Researcher: The target is a 4Fe-4S ferredoxin-type domain-containing protein from a Candidatus Bathyarchaeota archaeon: MTSEKSYILTEKCKRCEVCPPIQACPSKAFYRFDPDYPPVVDLEMCLGCGTCVETCPHKAVILKKPA

The starting design is an antibody Fv: VH: EVKLLESGPGLVQPSQTLSLTCTVSGFSSTFSRDSWVRQPPGKGLEWIAAIWPNDYTAYNSALKSRLSINRDTSKSQVFLKMNSLQTEDTAIYFCTRYEPLYRKEYWGPGTMVTVSS VL: DIQMTQSPPSLSASLGDKVTITCQASQDIDDNLAWYQQKPGKAPRQLIRYTSELELGTPSRFSGSGSGRDFSFSISNVASEDIASYYCLQFYDSWTFGAGTKLEIK

In silico complex, binder last:
């Protein structure tokens, strides 16, 4: 899709009970092991579509190019 | 070329349910975000509903109880349903699509809905 | 909900002028602000996203700036094709348009 990938700004993540990026991600790249921690992003699965950026109510997700 | 076209009833009576369809032609992806925006005559723009991949939806909080947004990606169609219409719901209704592959937002020409006895 | 206060509601300019429109958000929205142009009888068009990023096809005489709560949109060298209404949109939460600014050319 694109070269950009999702990156979580942990300082902005509120660890919401229901995480919209997890629900909306079309490739299921967001997952969560522990509700007390932010989700993690599987960069190989991430399509770079930006759905997670728009759906996070705290703007804790950005798109950026890997180094 | 991506094009959007709204279709709807034109004139409806108060208390009726509005059903709008947005038909998308040209490129269609499963990663797009679709939205409905309305504009009362002579007034500004109001975002009313959006749908993301996996049918994740959001609604304007003031209207949420009366709204439903859906889409059928196999037919390239986006739908809006609004219950309990009132005269203040009179507006031009636009559908929009953000296509992440092109990083571009597309708009239909809008369709006028008049709510009147 | 985040309220957007857009000023002025209308503006009259001569060809070649520089004009500036402002939007103030009721809370900090970082850079999550877009600017739209709506020509008479037409659908809106996004000109700028993320405060200052010009969308493809937006002439360079359009610009945006600001952060936090206070944002500006400018048109340098105003042309007759710029006759339109302009709206800011915050997309931080619950997506809210400003009330709009109607630009006329005298």
């Amino acid at each position: 899709m694109t070269s950009e990938k999702s990156y979580i700004l942990t300082e902005k993540c509120k660890r919401c009970e229901v995480c919209p990026p997890i629900q909306a991600c079309p490739s299921k790249a967001f997952y969560r092991f522990d509700p007390d921690y932010p989700p993690v992003v599987d960069l190989e699965m991430c399509l770079g579509c930006g759905t997670c950026v728009e759906t996070c109510p705290h703007k804790a997700v950005i798109l950026k190019k890997p180094a | 070329e991506v094009k959007l076209l709204e279709s709807g009833p034109g004139l409806v009576q108060p208390s009726q349910t509005l059903s709008l369809t947005c038909t998308v032609s040209g490129f269609s992806s499963t990663f797009s975000r679709d939205s409905w925006v309305r504009q009362p005559p002579g007034k500004g723009l109001e975002w009313i509903a959006a749908i993301w991949p996996n049918d994740y939806t959001a609604y304007n909080s003031a209207l949420k109880s009366r709204l439903s947004i859906n889409r059928d990606t196999s037919k390239s169609q986006v739908f809006l349903k609004m219950n309990s219409l009132q005269t203040e719901d009179t507006a031009i209704y636009f559908c929009t699509r953000y296509e992440p592959l092109y990083r571009k937002e597309y708009w239909g020409p809008g369709t006028m809905v008049t709510v009147s006895s | 909900d985040i309220q957007m206060t857009q000023s002025p509601p209308s503006l009259s300019a001569s060809l070649g002028d520089k004009v500036t429109i402002t939007c103030q958000a009721s809370q900090d929205i970082d850079d999550n602000l877009a600017w739209y142009q709506q020509k008479p009888g037409k659908a809106p068009r996004q000109l700028i996203r993320y405060t200052s990023e010009l969308e493809l096809g937006t002439p360079s005489r359009f610009s945006g700036s600001g952060s936090g709560r206070d944002f500006s949109f400018s048109i340098s060298n105003v042309a007759s094709e710029d006759i339109a209404s302009y709206y800011c949109l915050q997309f931080y939460d619950s997506w809210t348009f400003g009330a709009g600014t109607k630009l006329e050319i005298k």

How does it sit?

Modeller: All structures and binding outcomes here are computed predictions, not measurements. Numbering is sequential along each chain; HC and LC mark the binder's heavy and light chains, and unprefixed residues are the target's.

Target Glu54, on a helix, forms salt bridges with HC Arg33 and LC Arg49, hydrogen-bonds to HC Trp52 and touches LC Trp95. HC Tyr56 covers a neighbouring helical patch, while HC Phe31 and HC Pro100 meet target loops. The light chain also reaches Lys12 and Lys59.

Researcher: What comes of HC Arg33 to Asn with HC Tyr98 to Ser?

Modeller: The arginine pairs with target Glu54, which the tyrosine grazes. Predicted affinity is far lower, so the starting design remains the parent. No reliable pose emerges. Losing the salt bridge is a plausible cause, though neither substitution is isolated.

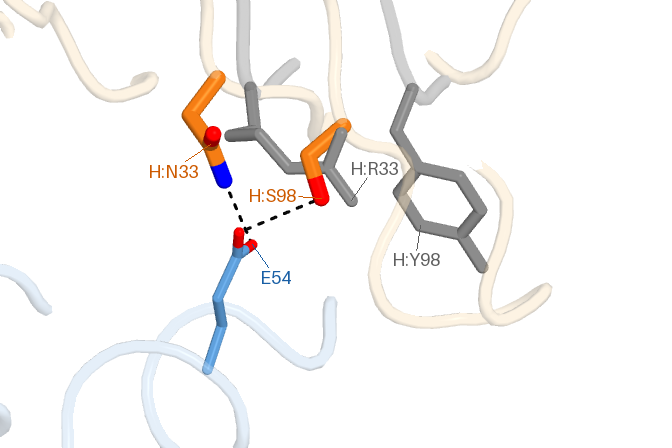
HC Arg33 to Asn and HC Tyr98 to Ser near Glu54, with old side chains gray, new ones orange and target residues blue. Dashes in these pictures mark polar contacts in a single prediction; the description keeps to bonds found in a majority of the models.

Researcher: And HC Arg33 to Tyr, HC Trp52 to Gln and LC Asn32 to Trp?

Modeller: Both heavy-chain residues engage Glu54, the tryptophan also covering Thr51 and Thr55, while the asparagine touches Lys59. This trial also gives far lower predicted affinity. The binder cannot be placed with confidence, perhaps because Glu54 loses two partners at once.

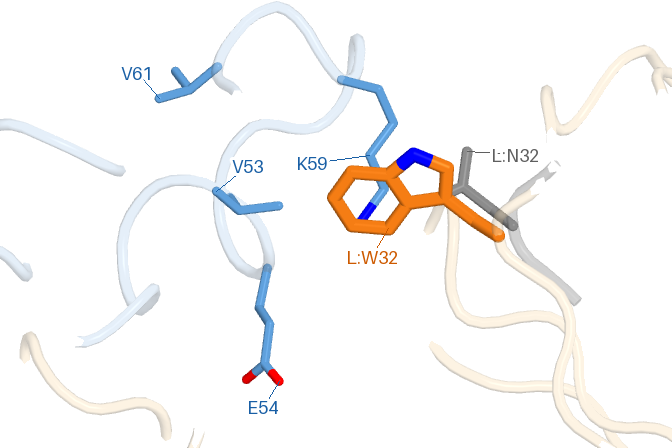
LC Asn32 to Trp, laid onto the parent's pose, near target Glu54 and Lys59.

Researcher: What about LC Phe91 to Thr alone?

Modeller: The phenylalanine's backbone hydrogen-bonds to Lys59. With threonine, predicted affinity is higher, and this becomes the parent. That bond persists, and LC Tyr92 adds its own backbone bond to Lys59. The smaller side chain may let the loop settle around the lysine.

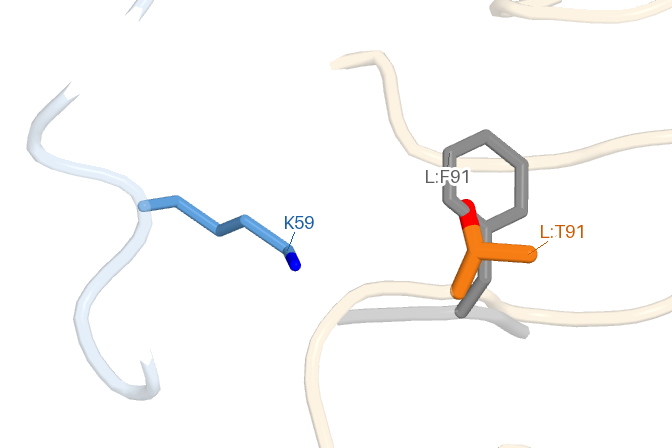
LC Phe91 to Thr beside target Lys59.

Researcher: How do HC Trp52 to Tyr, HC Asn54 to Ser and HC Pro100 to Leu fare?

Modeller: The tryptophan lies against Thr51, Glu54 and Thr55, the asparagine bonds to the backbone from Gln23 through Cys25, and the proline touches Cys49. Predicted affinity is higher, so all three carry forward.

Tyrosine preserves the tryptophan's packing and Glu54 hydrogen bond, serine bonds to Ala24's backbone, and leucine skims Cys49 and Thr51. HC Phe31 and HC Leu101 gain contact with Cys49, which may outweigh losing the LC Arg49 salt bridge. No single substitution can take the credit.

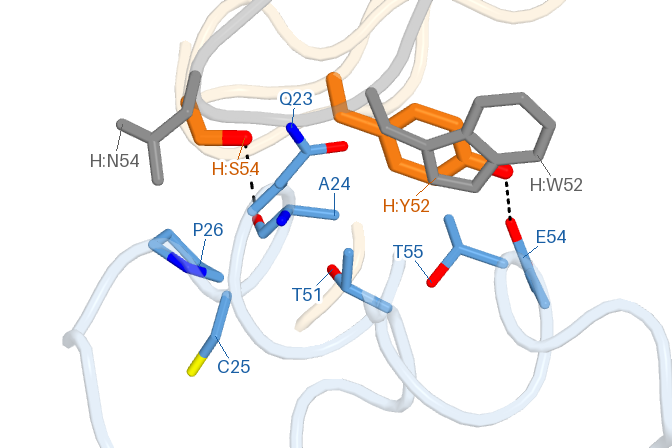
HC Trp52 to Tyr and HC Asn54 to Ser near target Ala24, Thr51, Glu54 and Thr55.

Researcher: What does HC Tyr56 to Asn do?

Modeller: The ring rests on Pro20, Gln23, Ala24 and Thr55. Without it, predicted affinity is far lower, and the pose is uncertain. A short polar amide probably cannot cover this broad, partly nonpolar patch.

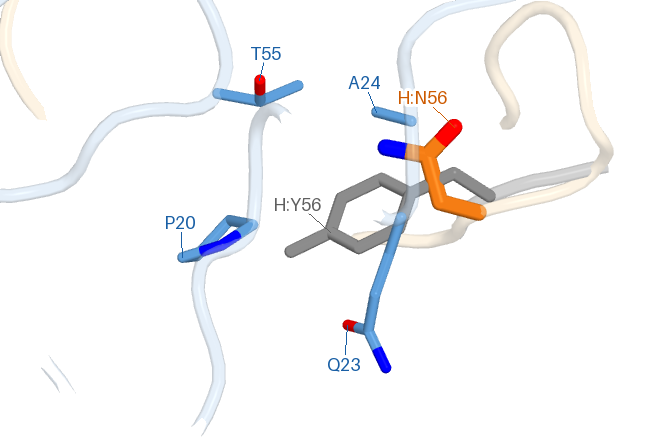
HC Tyr56 to Asn, laid onto the parent's pose, near target Pro20, Gln23, Ala24 and Thr55.

Researcher: And HC Tyr56 to Arg with LC Tyr92 to Ser?

Modeller: The first tyrosine covers that same patch, and the second lies against Lys59. The pair leaves predicted affinity far lower, with no dependable pose. Arginine may be a poor replacement for an aromatic ring here, but either substitution could be responsible.

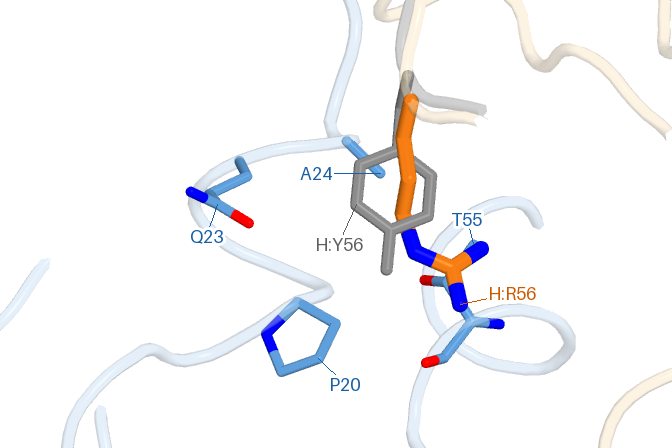
HC Tyr56 to Arg, laid onto the parent's pose, near target Pro20, Gln23, Ala24 and Thr55.

Researcher: Suppose LC Tyr92 to Ser comes with LC Trp95 to Asn?

Modeller: Those rings touch Lys59 and Glu54, respectively. Predicted affinity is far lower than the parent's, and no convincing complex appears. Charged side chains have nonpolar stems, which these rings probably cover better than small polar residues can.

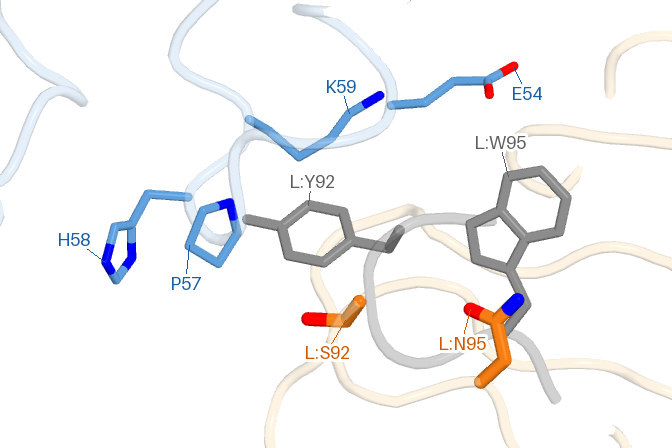
LC Tyr92 to Ser and LC Trp95 to Asn near target Glu54 and Lys59.

Researcher: What happens with HC Tyr98 to Glu?

Modeller: The tyrosine only brushes target Glu54. Predicted affinity comes out far lower. The new carboxylate sits close to Glu54's, suggesting repulsion, and HC Tyr56 loses contact with Pro20. Even a marginal position can matter when it brings like charges together.

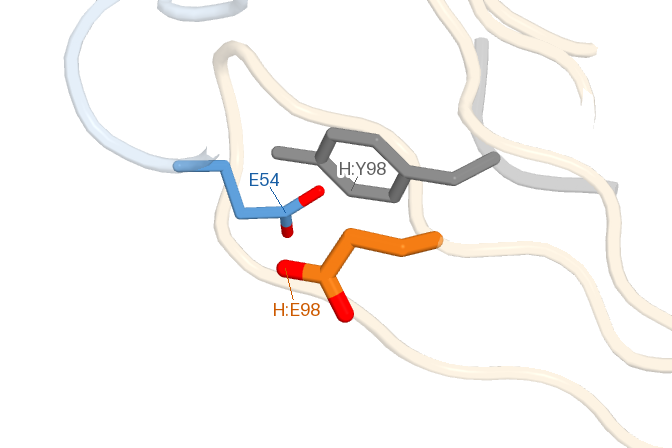
HC Tyr98 to Glu beside target Glu54.

Researcher: And HC Leu100 to Tyr?

Modeller: Leucine makes glancing contact with Cys49 and Thr51. Tyrosine gives lower predicted affinity. It lies across Cys49, Gly50, Thr51 and Glu54 and hydrogen-bonds to Glu54, but HC Tyr52 loses both its bond and its packing there. The two tyrosines seem to compete for one partner.

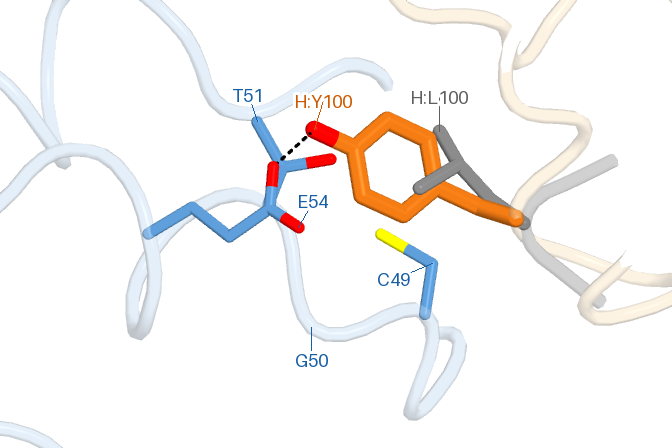
HC Leu100 to Tyr near target Cys49, Gly50, Thr51 and Glu54.

Researcher: What of HC Ser54 to Gly, LC Asp31 to Asn and LC Asn32 to Glu?

Modeller: The serine holds Ala24, the aspartate has no consistent partner, and the asparagine touches Lys59. Together the substitutions make predicted affinity far lower. Glycine's backbone bonds to Gln23, the new asparagine stays unengaged, and glutamate pairs with Lys59. However, LC Asp30 loses its salt bridge to Lys12, and HC Phe31 leaves Leu47 and Cys49. Those losses may outweigh the gains.

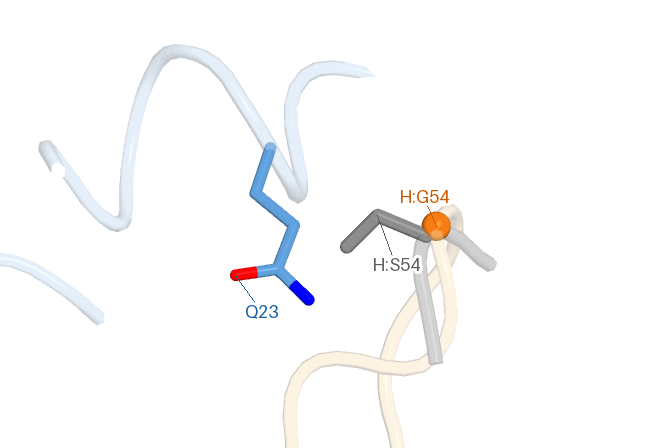
HC Ser54 to Gly near target Gln23, with the parent laid onto the new pose.

Researcher: How about HC Leu100 to Phe with LC Asp30 to Glu?

Modeller: The leucine grazes Cys49 and Thr51, and the aspartate pairs with Lys12. Predicted affinity is essentially unchanged, so the parent stays. Glutamate keeps the salt bridge. Phenylalanine covers the same residues as tyrosine at this position without displacing HC Tyr52, perhaps because it lacks the hydroxyl. The broader packing brings no evident gain in this pairing.

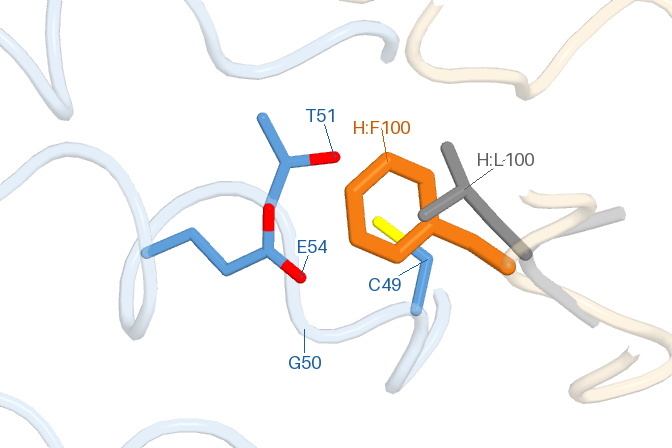
HC Leu100 to Phe near target Cys49, Gly50, Thr51 and Glu54.

Researcher: And HC Leu101 to Arg with LC Thr91 to Pro?

Modeller: Leucine sits against Leu47 and Cys49, and threonine's backbone bonds to Lys59. Here predicted affinity is far lower, and the placement is unresolved. A charge may suit that nonpolar patch poorly, or proline may distort the light-chain loop.

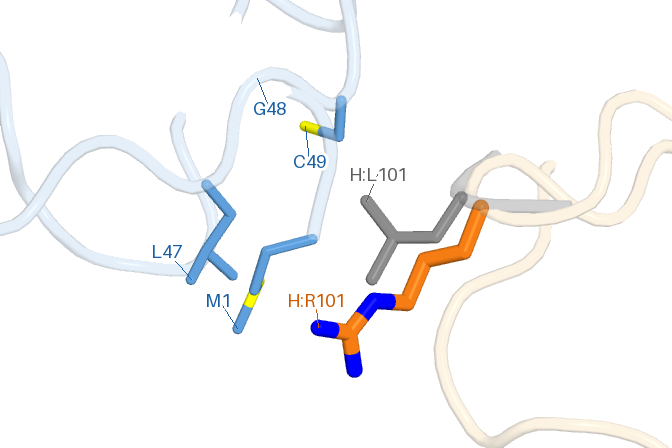
HC Leu101 to Arg, laid onto the parent's pose, near target Leu47 and Cys49.

Researcher: What follows from HC Phe31 to Ile with LC Asn32 to Tyr?

Modeller: Phenylalanine touches Pro26, Leu47 and Cys49, while asparagine touches Lys59. Predicted affinity is far higher, making this the new parent. Isoleucine keeps Pro26 and Cys49, and tyrosine lies against Lys59. HC Pro53 now rests on Thr51 and HC Leu100 on Cys49, although LC Thr91 loses its backbone bond. Closer heavy-chain seating or fuller cover of the lysine could explain the gain; the trial cannot separate them.

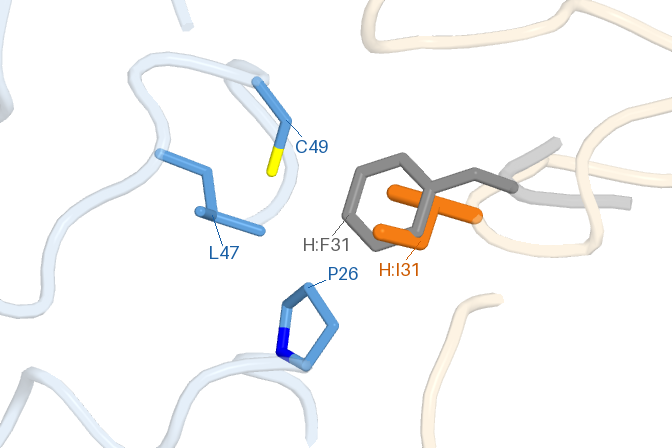
HC Phe31 to Ile near target Pro26, Leu47 and Cys49.

Researcher: What about HC Arg33 to Leu, HC Ser54 to Arg and HC Leu101 to Ile?

Modeller: Arginine pairs with Glu54, serine touches Ala24, and leucine meets Leu47 and Cys49. The result is far lower predicted affinity. The binder shifts, none of the new residues keeps a stable contact, and HC Tyr52 loses its Glu54 bond. Every trial replacing HC Arg33 fares similarly, suggesting an anchor, though other substitutions always accompany its loss.

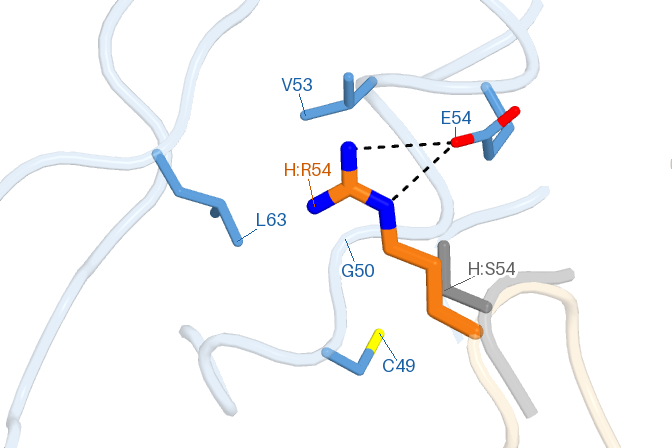
HC Ser54 to Arg near target Cys49, Val53 and Glu54, with the parent laid onto the new pose.

Researcher: And LC Tyr32 to Glu with LC Thr91 to Asp?

Modeller: Tyrosine rests against Lys59, which threonine now only skims. With the two acids, predicted affinity is lower. Glutamate forms a salt bridge with Lys59, while aspartate hardly reaches it. As in the earlier trial with LC Glu32, LC Asp30 loses Lys12, so one salt bridge may come at the expense of another.

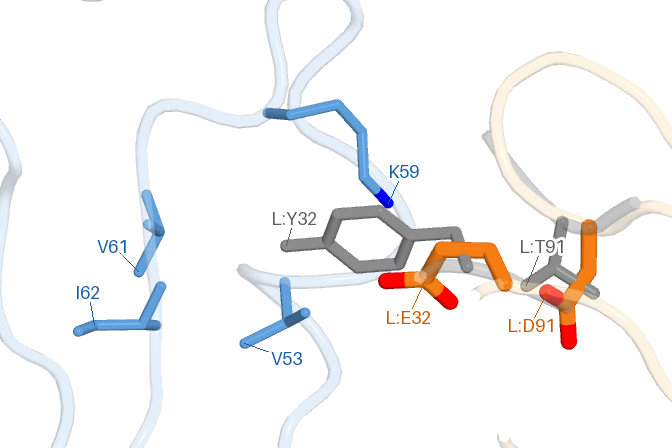
LC Tyr32 to Glu and LC Thr91 to Asp near target Val53, Lys59 and Val61.

Researcher: How do HC Tyr56 to Phe, HC Leu100 to Phe and LC Tyr92 to Arg fare?

Modeller: HC Tyr56 covers the Pro20 patch, leucine touches Cys49, and LC Tyr92 holds Lys59 through packing and a backbone bond. Predicted affinity is lower. HC Phe56 keeps the patch and HC Phe100 spreads to Glu54, but HC Leu101 loses Leu47. Arginine still touches Lys59 but bonds to Pro57's backbone instead. Replacing a ring with a positive charge beside the lysine may be the cost, though it is not isolated.

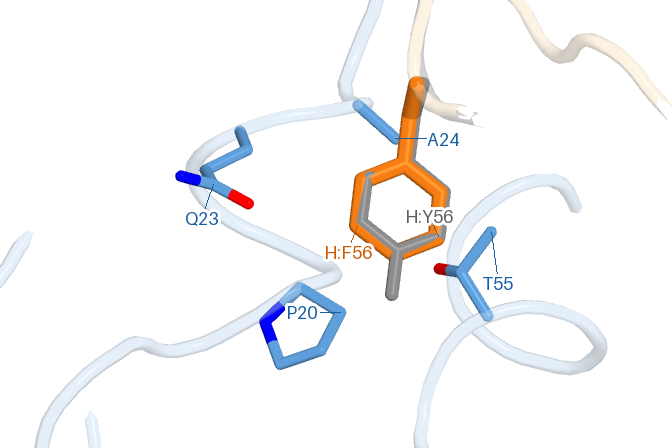
HC Tyr56 to Phe near target Pro20, Gln23, Ala24 and Thr55.

Researcher: Which design is best overall?

Modeller: The one carrying HC Ile31, HC Tyr52, HC Ser54, HC Leu100, LC Tyr32 and LC Thr91, whose predicted affinity is far higher than the starting design's: VH: EVKLLESGPGLVQPSQTLSLTCTVSGFSSTISRDSWVRQPPGKGLEWIAAIYPSDYTAYNSALKSRLSINRDTSKSQVFLKMNSLQTEDTAIYFCTRYELLYRKEYWGPGTMVTVSS VL: DIQMTQSPPSLSASLGDKVTITCQASQDIDDYLAWYQQKPGKAPRQLIRYTSELELGTPSRFSGSGSGRDFSFSISNVASEDIASYYCLQTYDSWTFGAGTKLEIK

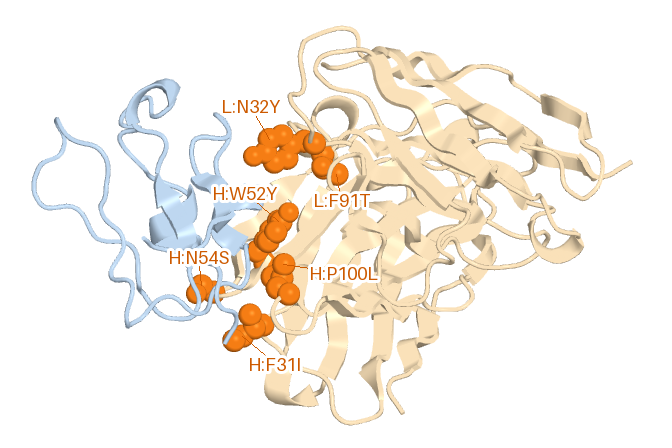
The final complex, with the target pale blue, the binder pale orange and side chains differing from the start as orange spheres.

Researcher: What does this target want from a binder?

Modeller: The predictions favor surrounding target Glu54 with a positive charge from HC Arg33, a hydrogen-bonding aromatic at HC position 52 and the ring of LC Trp95. They favor an aromatic at HC position 56 over the Pro20 patch, and nonpolar side chains at HC positions 31, 100 and 101 around Cys49. On the light chain, they favor an acid at position 30 for target Lys12 and tyrosines at positions 32 and 92 against target Lys59.

They disfavor an acid beside Glu54, a second tyrosine competing for it, and small polar replacements for the rings at HC position 56 or, together, LC positions 92 and 95. A new salt bridge or hydrogen bond needs weighing against the contacts it displaces.